# Nanobody variants against an EthD family reductase

The target is a bacterial EthD family reductase.

Target sequence: MIKVTVFYGNEEGKSFNMDYYVNTHMPLVQERLTPFGMRYYNVEQGISDTDPNAPPMYVAVGYLLFNDVDGVHEGFKTHGRELVGDVKNFTDIEPKFLISELVA

Starting nanobody, numbered sequentially along the chain like the target: DVQLVESGGGLVQAGGSLGLSCAASGTSYRILAMGWYRQAPGKQREMVATSTNYGNKIYADSAKGRFTISRDNAKNTVYLQMNSLKPEDTAVYYCNYFIEYTPHRFEDYWGQGTQVTVSS

Here is the predicted structure of the unmutated complex.
């Protein structure tokens, strides 16, 4: 299984609309990418650093679960413009991406 | 172990309707998705419809507007209502359950398939 992790950094002066992300963006991502082998997604809201009084490094983290890496690349090749283009509708934070293999 | 029991296939004339069902038994695992796939002779198995535990319903383009997926979480049962059937819908239909059996460990379970035949 392959994981795509999307990080939204905690940046001063920037905003993140979690309701849109959970209720509109991520459902759209799944609708577009399921034909390419996307199986599941999850969304996390940043709470803190390991110091509970320090703000989190990320305000939100999403992850996508795929059958294989080829599906990730073909899915983003086909729908990436639309899906990345939707980011402006819920945040002005530049997302960071990691594509990884589940090993444990 | 998960056991999947499919029903509802058969022979139908073009323009007709069929309802498929698939019940899972013997699982305490978290079911992340329930879905329907099909395989016609000489073709690869393709996704038809998927229902997630978030309530998302995903359809292949060939199924949109004609097929409806639903699920009953209390019975661990997934349904596929197929309307306006065409001869090209003729295939073996398989149910699929996508399971998380331990944290971050995932597995697919497949039914044995049910034949759907649409005559012209």
């Amino acid at each position: 299984m392959i994981k795509v992790t999307v990080f939204y950094g905690n940046e001063e002066g920037k905003s993140f609309n979690m309701d849109y992300y959970v209720n509109t963006h991520m459902p759209l991502v799944q609708e577009r990418l399921t034909p390419f082998g996307m199986r599941y997604y999850n969304v996390e809201q940043g709470i803190s650093d390991t110091d509970p009084n320090a703000p989190p490094m990320y305000v939100a983290v999403g992850y996508l679960l795929f059958n294989d890496v080829d599906g990730v690349h073909e899915g983003f090749k086909t729908h990436g413009r639309e899906l990345v283009g939707d980011v402006k509708n819920f945040t002005d934070i530049e997302p960071k991406f990691l594509i990884s293999e589940l090993v444990a | 172990d998960v056991q999947l029991v499919e029903s509802g296939g058969g022979l139908v004339q073009a323009g007709g309707s069929l309802g498929l069902s698939c019940a899972a038994s013997g699982t305490s695992y978290r079911i992340l998705a329930m879905g329907w796939y099909r395989q016609a002779p000489g073709k690869q198995r393709e996704m038809v419809a998927t229902s997630t535990n978030y309530g998302n319903k995903i359809y292949a383009d060939s199924a949109k507007g004609r097929f409806t997926i639903s699920r009953d979480n209390a019975k661990n049962t997934v349904y596929l209502q197929m309307n306006s059937l065409k001869p090209e819908d003729t295939a073996v239909y398989y149910c699929n359950y996508f399971i998380e059996y331990t944290p971050h460990r995932f597995e697919d379970y497949w039914g044995q398939g049910t034949q759907v035949t649409v005559s012209s």

All structures and binding outcomes here are computed predictions, and none comes from an experiment.

## CDR2 and CDR3

The first variant combines T52H in CDR2 with F106R in CDR3, and it ranks lower than the starting design. In the parent, T52 only grazes target Q30, while F106 rests against target L65 and L102. The variant cannot be placed reliably on the target. A charged arginine plausibly suits those leucines poorly, but the larger histidine could also be responsible.

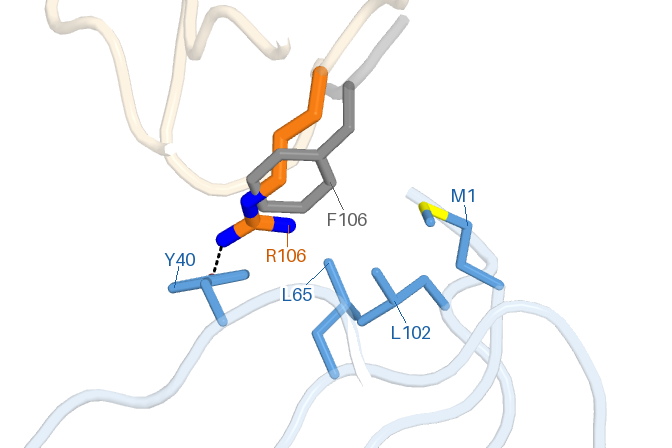
Binder F106R near target M1, Y40, L65 and L102, with the old side chain gray, the new one orange and target residues blue. Throughout, dashed lines are the polar contacts of just the one model drawn; a bond that most other predictions lack is treated as absent in the text.

I58N, in CDR2, is less likely to bind, by the model. The isoleucine lies along a target helix, against Q30, E31 and T34, and asparagine reaches only T34. Binder N53 picks up a hydrogen bond to target Y40, but binder Y54 loses one to the backbone of target Y41. Although these helix residues are polar, their carbon atoms seem to offer a surface better covered by a nonpolar side chain.

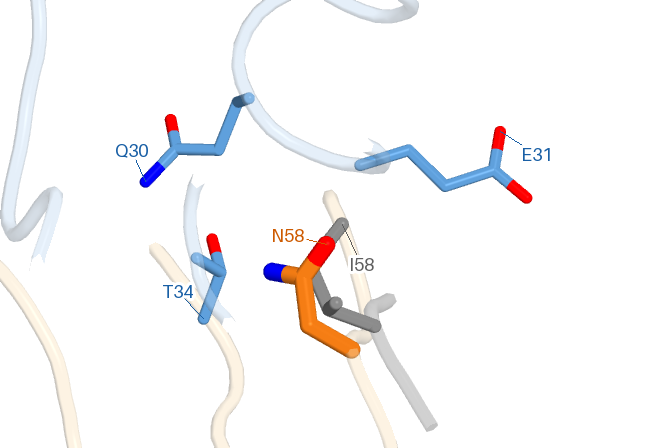
Binder I58N beside target Q30, E31 and T34.

With D108I in CDR3, the design ranks far lower. The parent's aspartate forms a salt bridge with R39, on a target strand. Isoleucine cannot pair with that positive charge, and the model finds no dependable arrangement for the complex. The salt bridge probably helps anchor the nanobody.

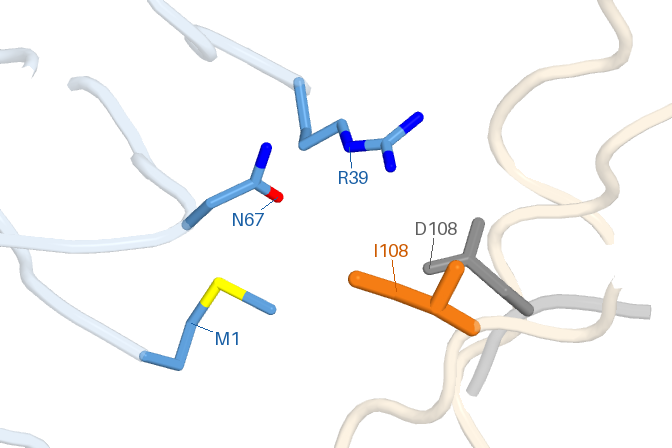
Binder D108I with target M1, R39 and N67.

Swapping in H104T, also in CDR3, makes the design more likely to bind, by the model. The histidine merely brushes target L102. Threonine sits against target A104 and hydrogen-bonds to its backbone, while binder R105 gives up its own contact with that alanine. A compact side chain with both a hydroxyl and a methyl group appears to fit this end of the target chain. H104T is carried forward.

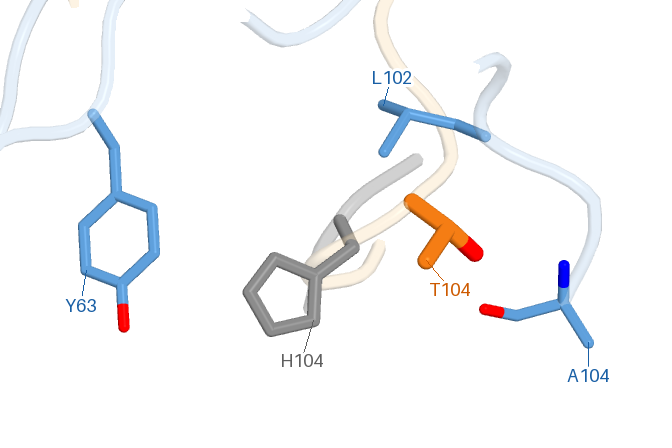
Binder H104T near target Y63, L102 and A104.

T52N, in CDR2, ranks higher and joins the parent. Where threonine grazes target Q30, asparagine lightly touches Q30, Y40 and Y41. Neighbouring binder N53 settles against target Y40, and binder N56 loses a hydrogen bond to Q30. These small shifts do not clearly explain the gain.

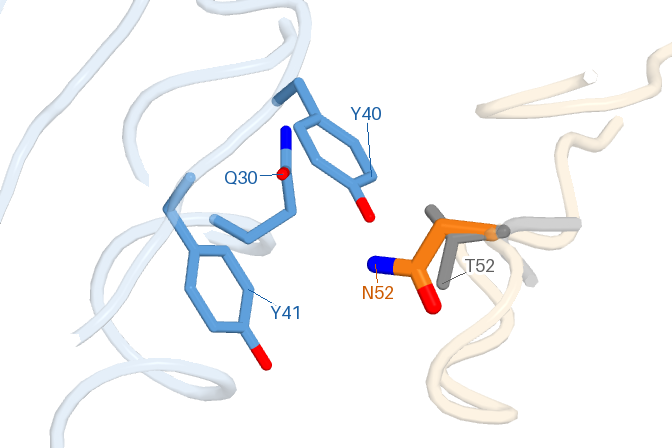
Binder T52N among target Q30, Y40 and Y41.

## The Y40 strand and the neighbouring helix

A variant with R30G in CDR1, Y54L in CDR2 and N96G at the base of CDR3 ranks far below the parent. Binder R30 hydrogen-bonds to target Y40 and N96 grazes target R39, whereas neither glycine holds a contact. Leucine still lies against target Y40 and Y41, but lacks the tyrosine's hydrogen bonds to Y40, N42 and the Y41 backbone. A new salt bridge from binder framework K64 to target E31 does not compensate. Lost hydrogen bonds are a likely cause, though the swaps cannot be judged separately.

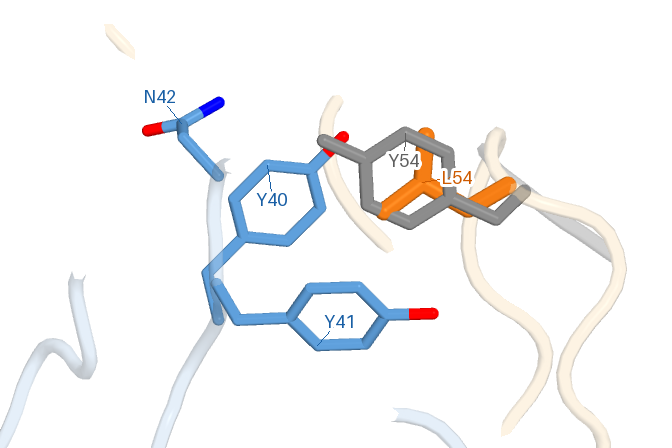
Binder Y54L against target Y40, Y41 and N42.

L32E in CDR1, together with T104S in CDR3, is much less likely to bind, by the model. In the parent, L32 leans on target Y40 and T104 on target L102 and A104. No trustworthy complex emerges for the variant. Glutamate puts a charge where a nonpolar residue meets an aromatic ring, and serine lacks threonine's methyl group, so either swap could contribute.

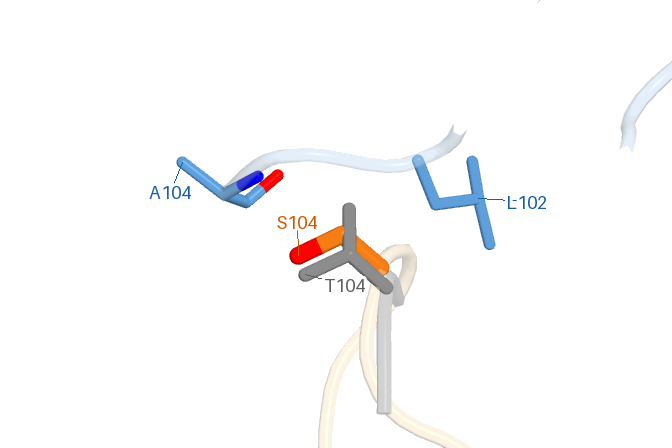
Binder T104S beside target L102 and A104.

I58L alone ranks far lower. Leucine keeps target E31 and T34 but loses Q30. Nearby, binder Y54 loses its hydrogen bonds to target N42 and the Y41 backbone, even as the K64 salt bridge to target E31 appears. Leucine and isoleucine are isomers, so shape seems to matter here: moving the branch further from the backbone may disturb how CDR2 sits.

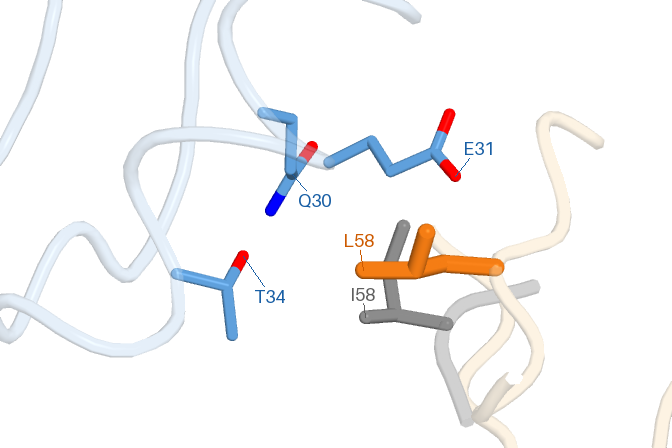
Binder I58L along target Q30, E31 and T34.

Pairing I58L with N56Q in CDR2 also leaves the design far below the parent. N56 touches target P27 and hydrogen-bonds to Y41, while the longer glutamine only rests against Y41. Leucine now meets target P27, Q30 and E31, leaving T34. Binder R30 and Y54 lose their hydrogen bonds to target Y40, Y54 loses its bond to the Y41 backbone, and binder D61 comes close to the like-charged target E31. The interface appears to slip, but since I58L fares badly alone, the glutamine's share is unclear.

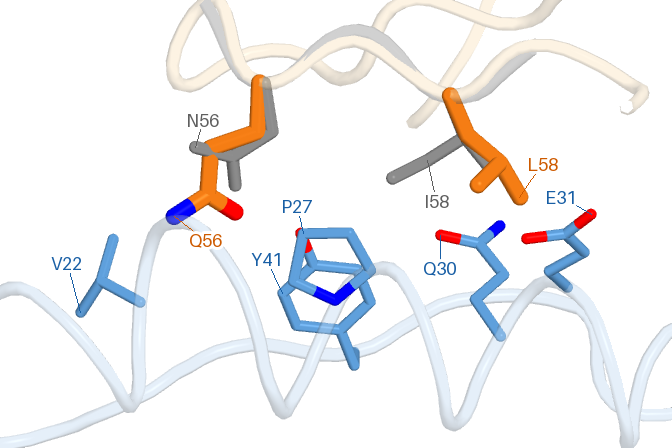
Binder I58L and N56Q with target V22, P27, Q30, E31 and Y41, the old binder laid onto the new pose.

The CDR3 swap F98V makes binding much less likely, by the model. The phenylalanine ring spans target M1, R39 and L65, and with valine the model cannot settle on a binding mode. Valine is also nonpolar, so this spot probably needs the ring's reach and broad face.

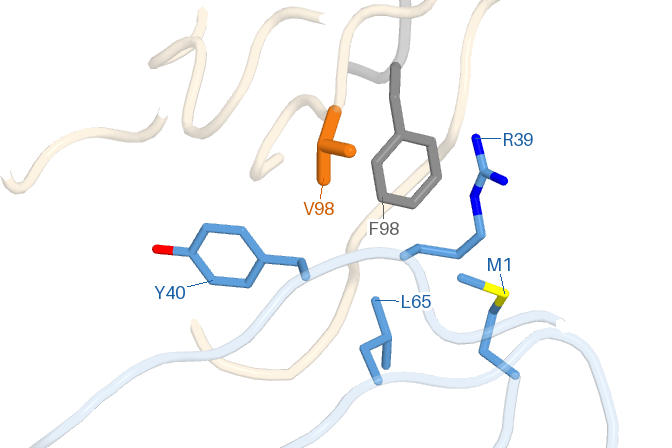
Binder F98V near target M1, R39, Y40 and L65.

Y54H and I58V, both in CDR2, together rank higher. Histidine keeps the tyrosine's contacts with target Y40 and Y41, including the hydrogen bonds to Y40 and the Y41 backbone, and gives up the bond to N42. Valine, branched next to the backbone like isoleucine, still covers target Q30, E31 and T34. Binder N52 also comes to rest against Y40. The smaller side chains may let the loop seat more comfortably, although neither can be credited alone. Both enter the parent.

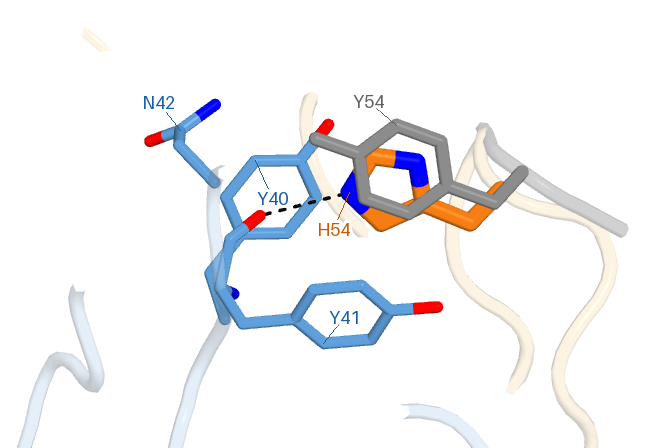
Binder Y54H against target Y40, Y41 and N42.

## CDR3 and the CDR2 asparagines

With T104A and D108Y in CDR3, the ranking falls sharply. The binder's new alanine only skims target L102 and A104, without threonine's hydrogen bond to the target backbone. Tyrosine lies against target R39 but cannot form a salt bridge. Fresh contacts from binder M47 and T50 around target T34 do not make up the difference. The result fits the earlier suggestion that R39 needs an acidic partner, though both swaps remove a polar interaction.

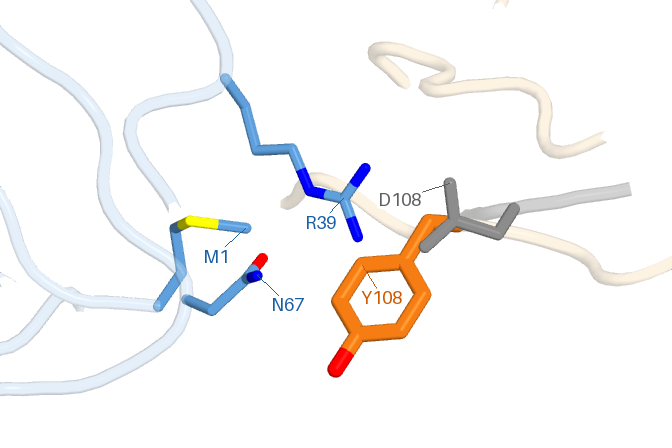
Binder D108Y with target M1, R39 and N67.

N56T, in CDR2, ranks about level with the parent and is not adopted here. Threonine preserves the hydrogen bond to target Y41 and the contact with P27, and rests against Q30 in place of Y41. Either short polar side chain seems able to serve.

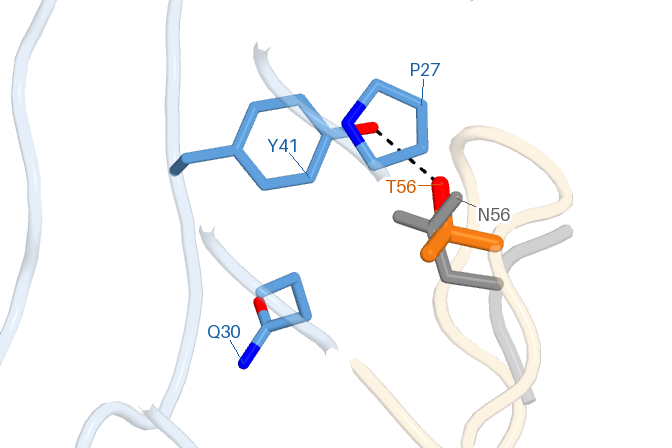
Binder N56T among target P27, Q30 and Y41.

Reverting CDR2 with N52T while adding T104R in CDR3 gives a design much less likely to bind, by the model. In this parent, N52 hydrogen-bonds to target Q30; threonine touches Q30 and Y40 without that bond. Arginine makes only glancing contact with target L102 and A104 and loses the backbone hydrogen bond, and binder F98 parts from target L65. Both positions lose a residue that helped on its own earlier, so both may contribute.

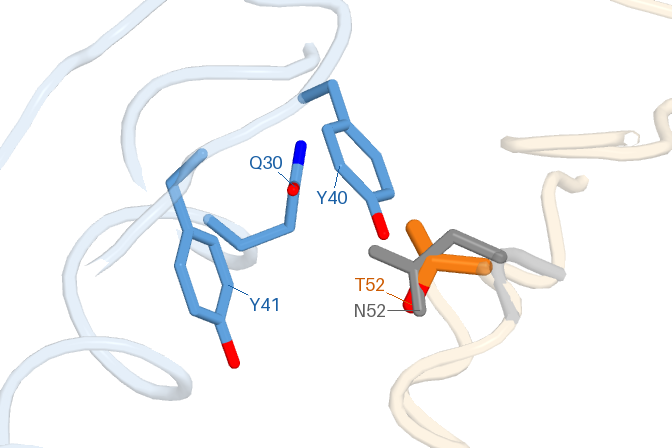
Binder N52T near target Q30, Y40 and Y41.

## CDR1 and the R39 region

A33V in CDR1, N56T in CDR2 and Y101K in CDR3 together rank higher, and all are carried forward. Alanine has no lasting target contact, while valine just reaches target R39 and Y40. T56 again touches target P27 and Q30 and hydrogen-bonds to Y41. Neither tyrosine nor lysine at binder position 101 engages the target steadily. Since N56T alone is neutral, the gain probably involves the other swaps, but the contacts do not settle how.

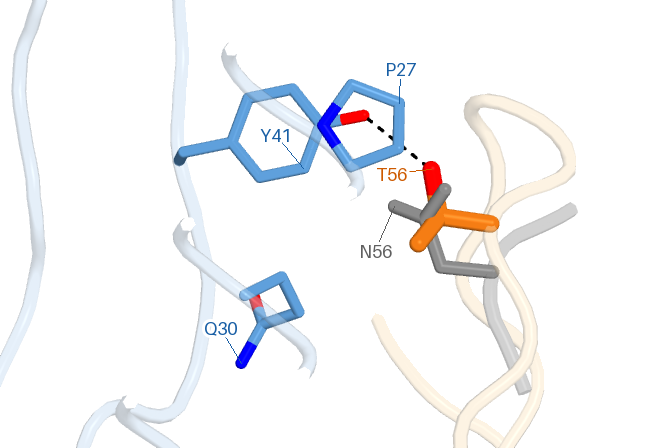
Binder N56T beside target P27, Q30 and Y41.

Enlarging the CDR1 residue with V33I lowers the ranking. Isoleucine presses more fully against target R39 but loses valine's light touch on Y40. The contacts give no clear reason, though the extra carbon may crowd a tight space.

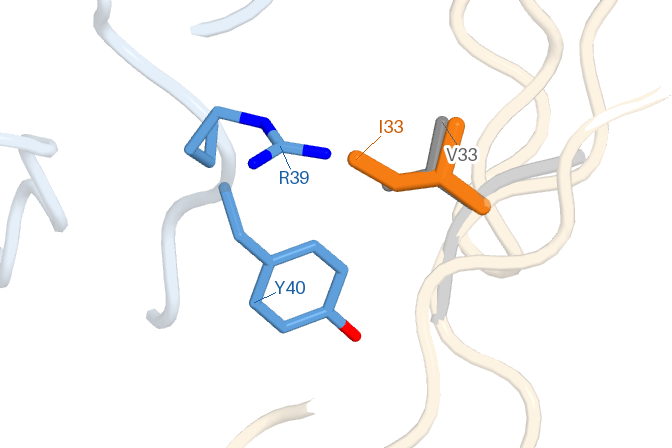
Binder V33I next to target R39 and Y40.

V33T in CDR1, V58A in CDR2 and F98L in CDR3 make a variant that is less likely to bind, by the model. Threonine adds a hydrogen bond to the backbone of target R39. However, alanine keeps only target T34 from the helix, and leucine keeps R39 while losing M1 and L65. The K64 salt bridge to target E31 also disappears, while binder M47 and T50 gain contacts around T34. Reduced nonpolar coverage plausibly outweighs the additions, though no swap is isolated.

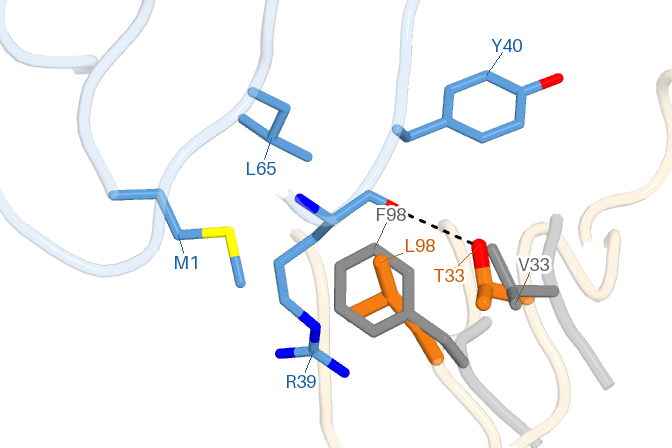
Binder F98L and V33T with target M1, R39, Y40 and L65.

## The whole interface

The best design carries A33V, T52N, Y54H, N56T, I58V, Y101K and H104T. It ranks far higher than the start, and its interface is predicted with confidence.

Best design: DVQLVESGGGLVQAGGSLGLSCAASGTSYRILVMGWYRQAPGKQREMVATSNNHGTKVYADSAKGRFTISRDNAKNTVYLQMNSLKPEDTAVYYCNYFIEKTPTRFEDYWGQGTQVTVSS

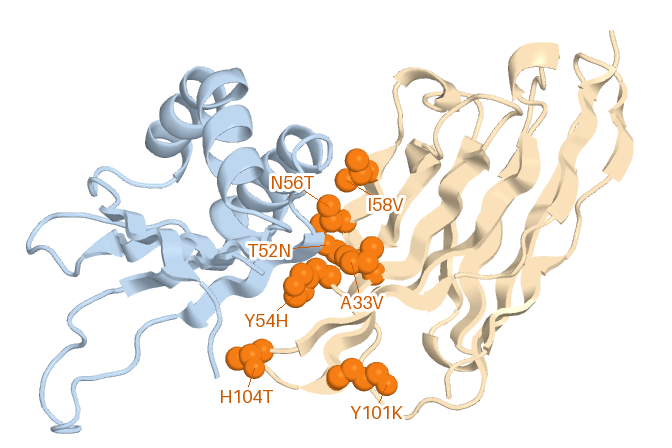
The final complex, with the target pale blue, the binder pale orange and side chains that differ from the start as orange spheres.

## What this target wants

Around target R39, the predictions favor an acidic residue at binder position 108 and a broad aromatic ring at 98 that also reaches target M1 and L65. At target Y40 and Y41, they favor a hydrogen-bonding ring at binder 54, asparagine at 52 and a short polar residue at 56. Binder R30, L32 and N53 also surround Y40, though none is tested alone.

Along the target helix, the preferred residue at binder 58 is valine or isoleucine, with K64 pairing with target E31. Toward target L65, L102 and A104, the best design keeps binder F106 and uses threonine at 104.

The predictions argue against removing the charge at binder 108, shrinking 98, putting leucine or asparagine at 58, or growing 33 to isoleucine. Charges at binder 32, 104 and 106 also warrant caution, although each appears only alongside another swap.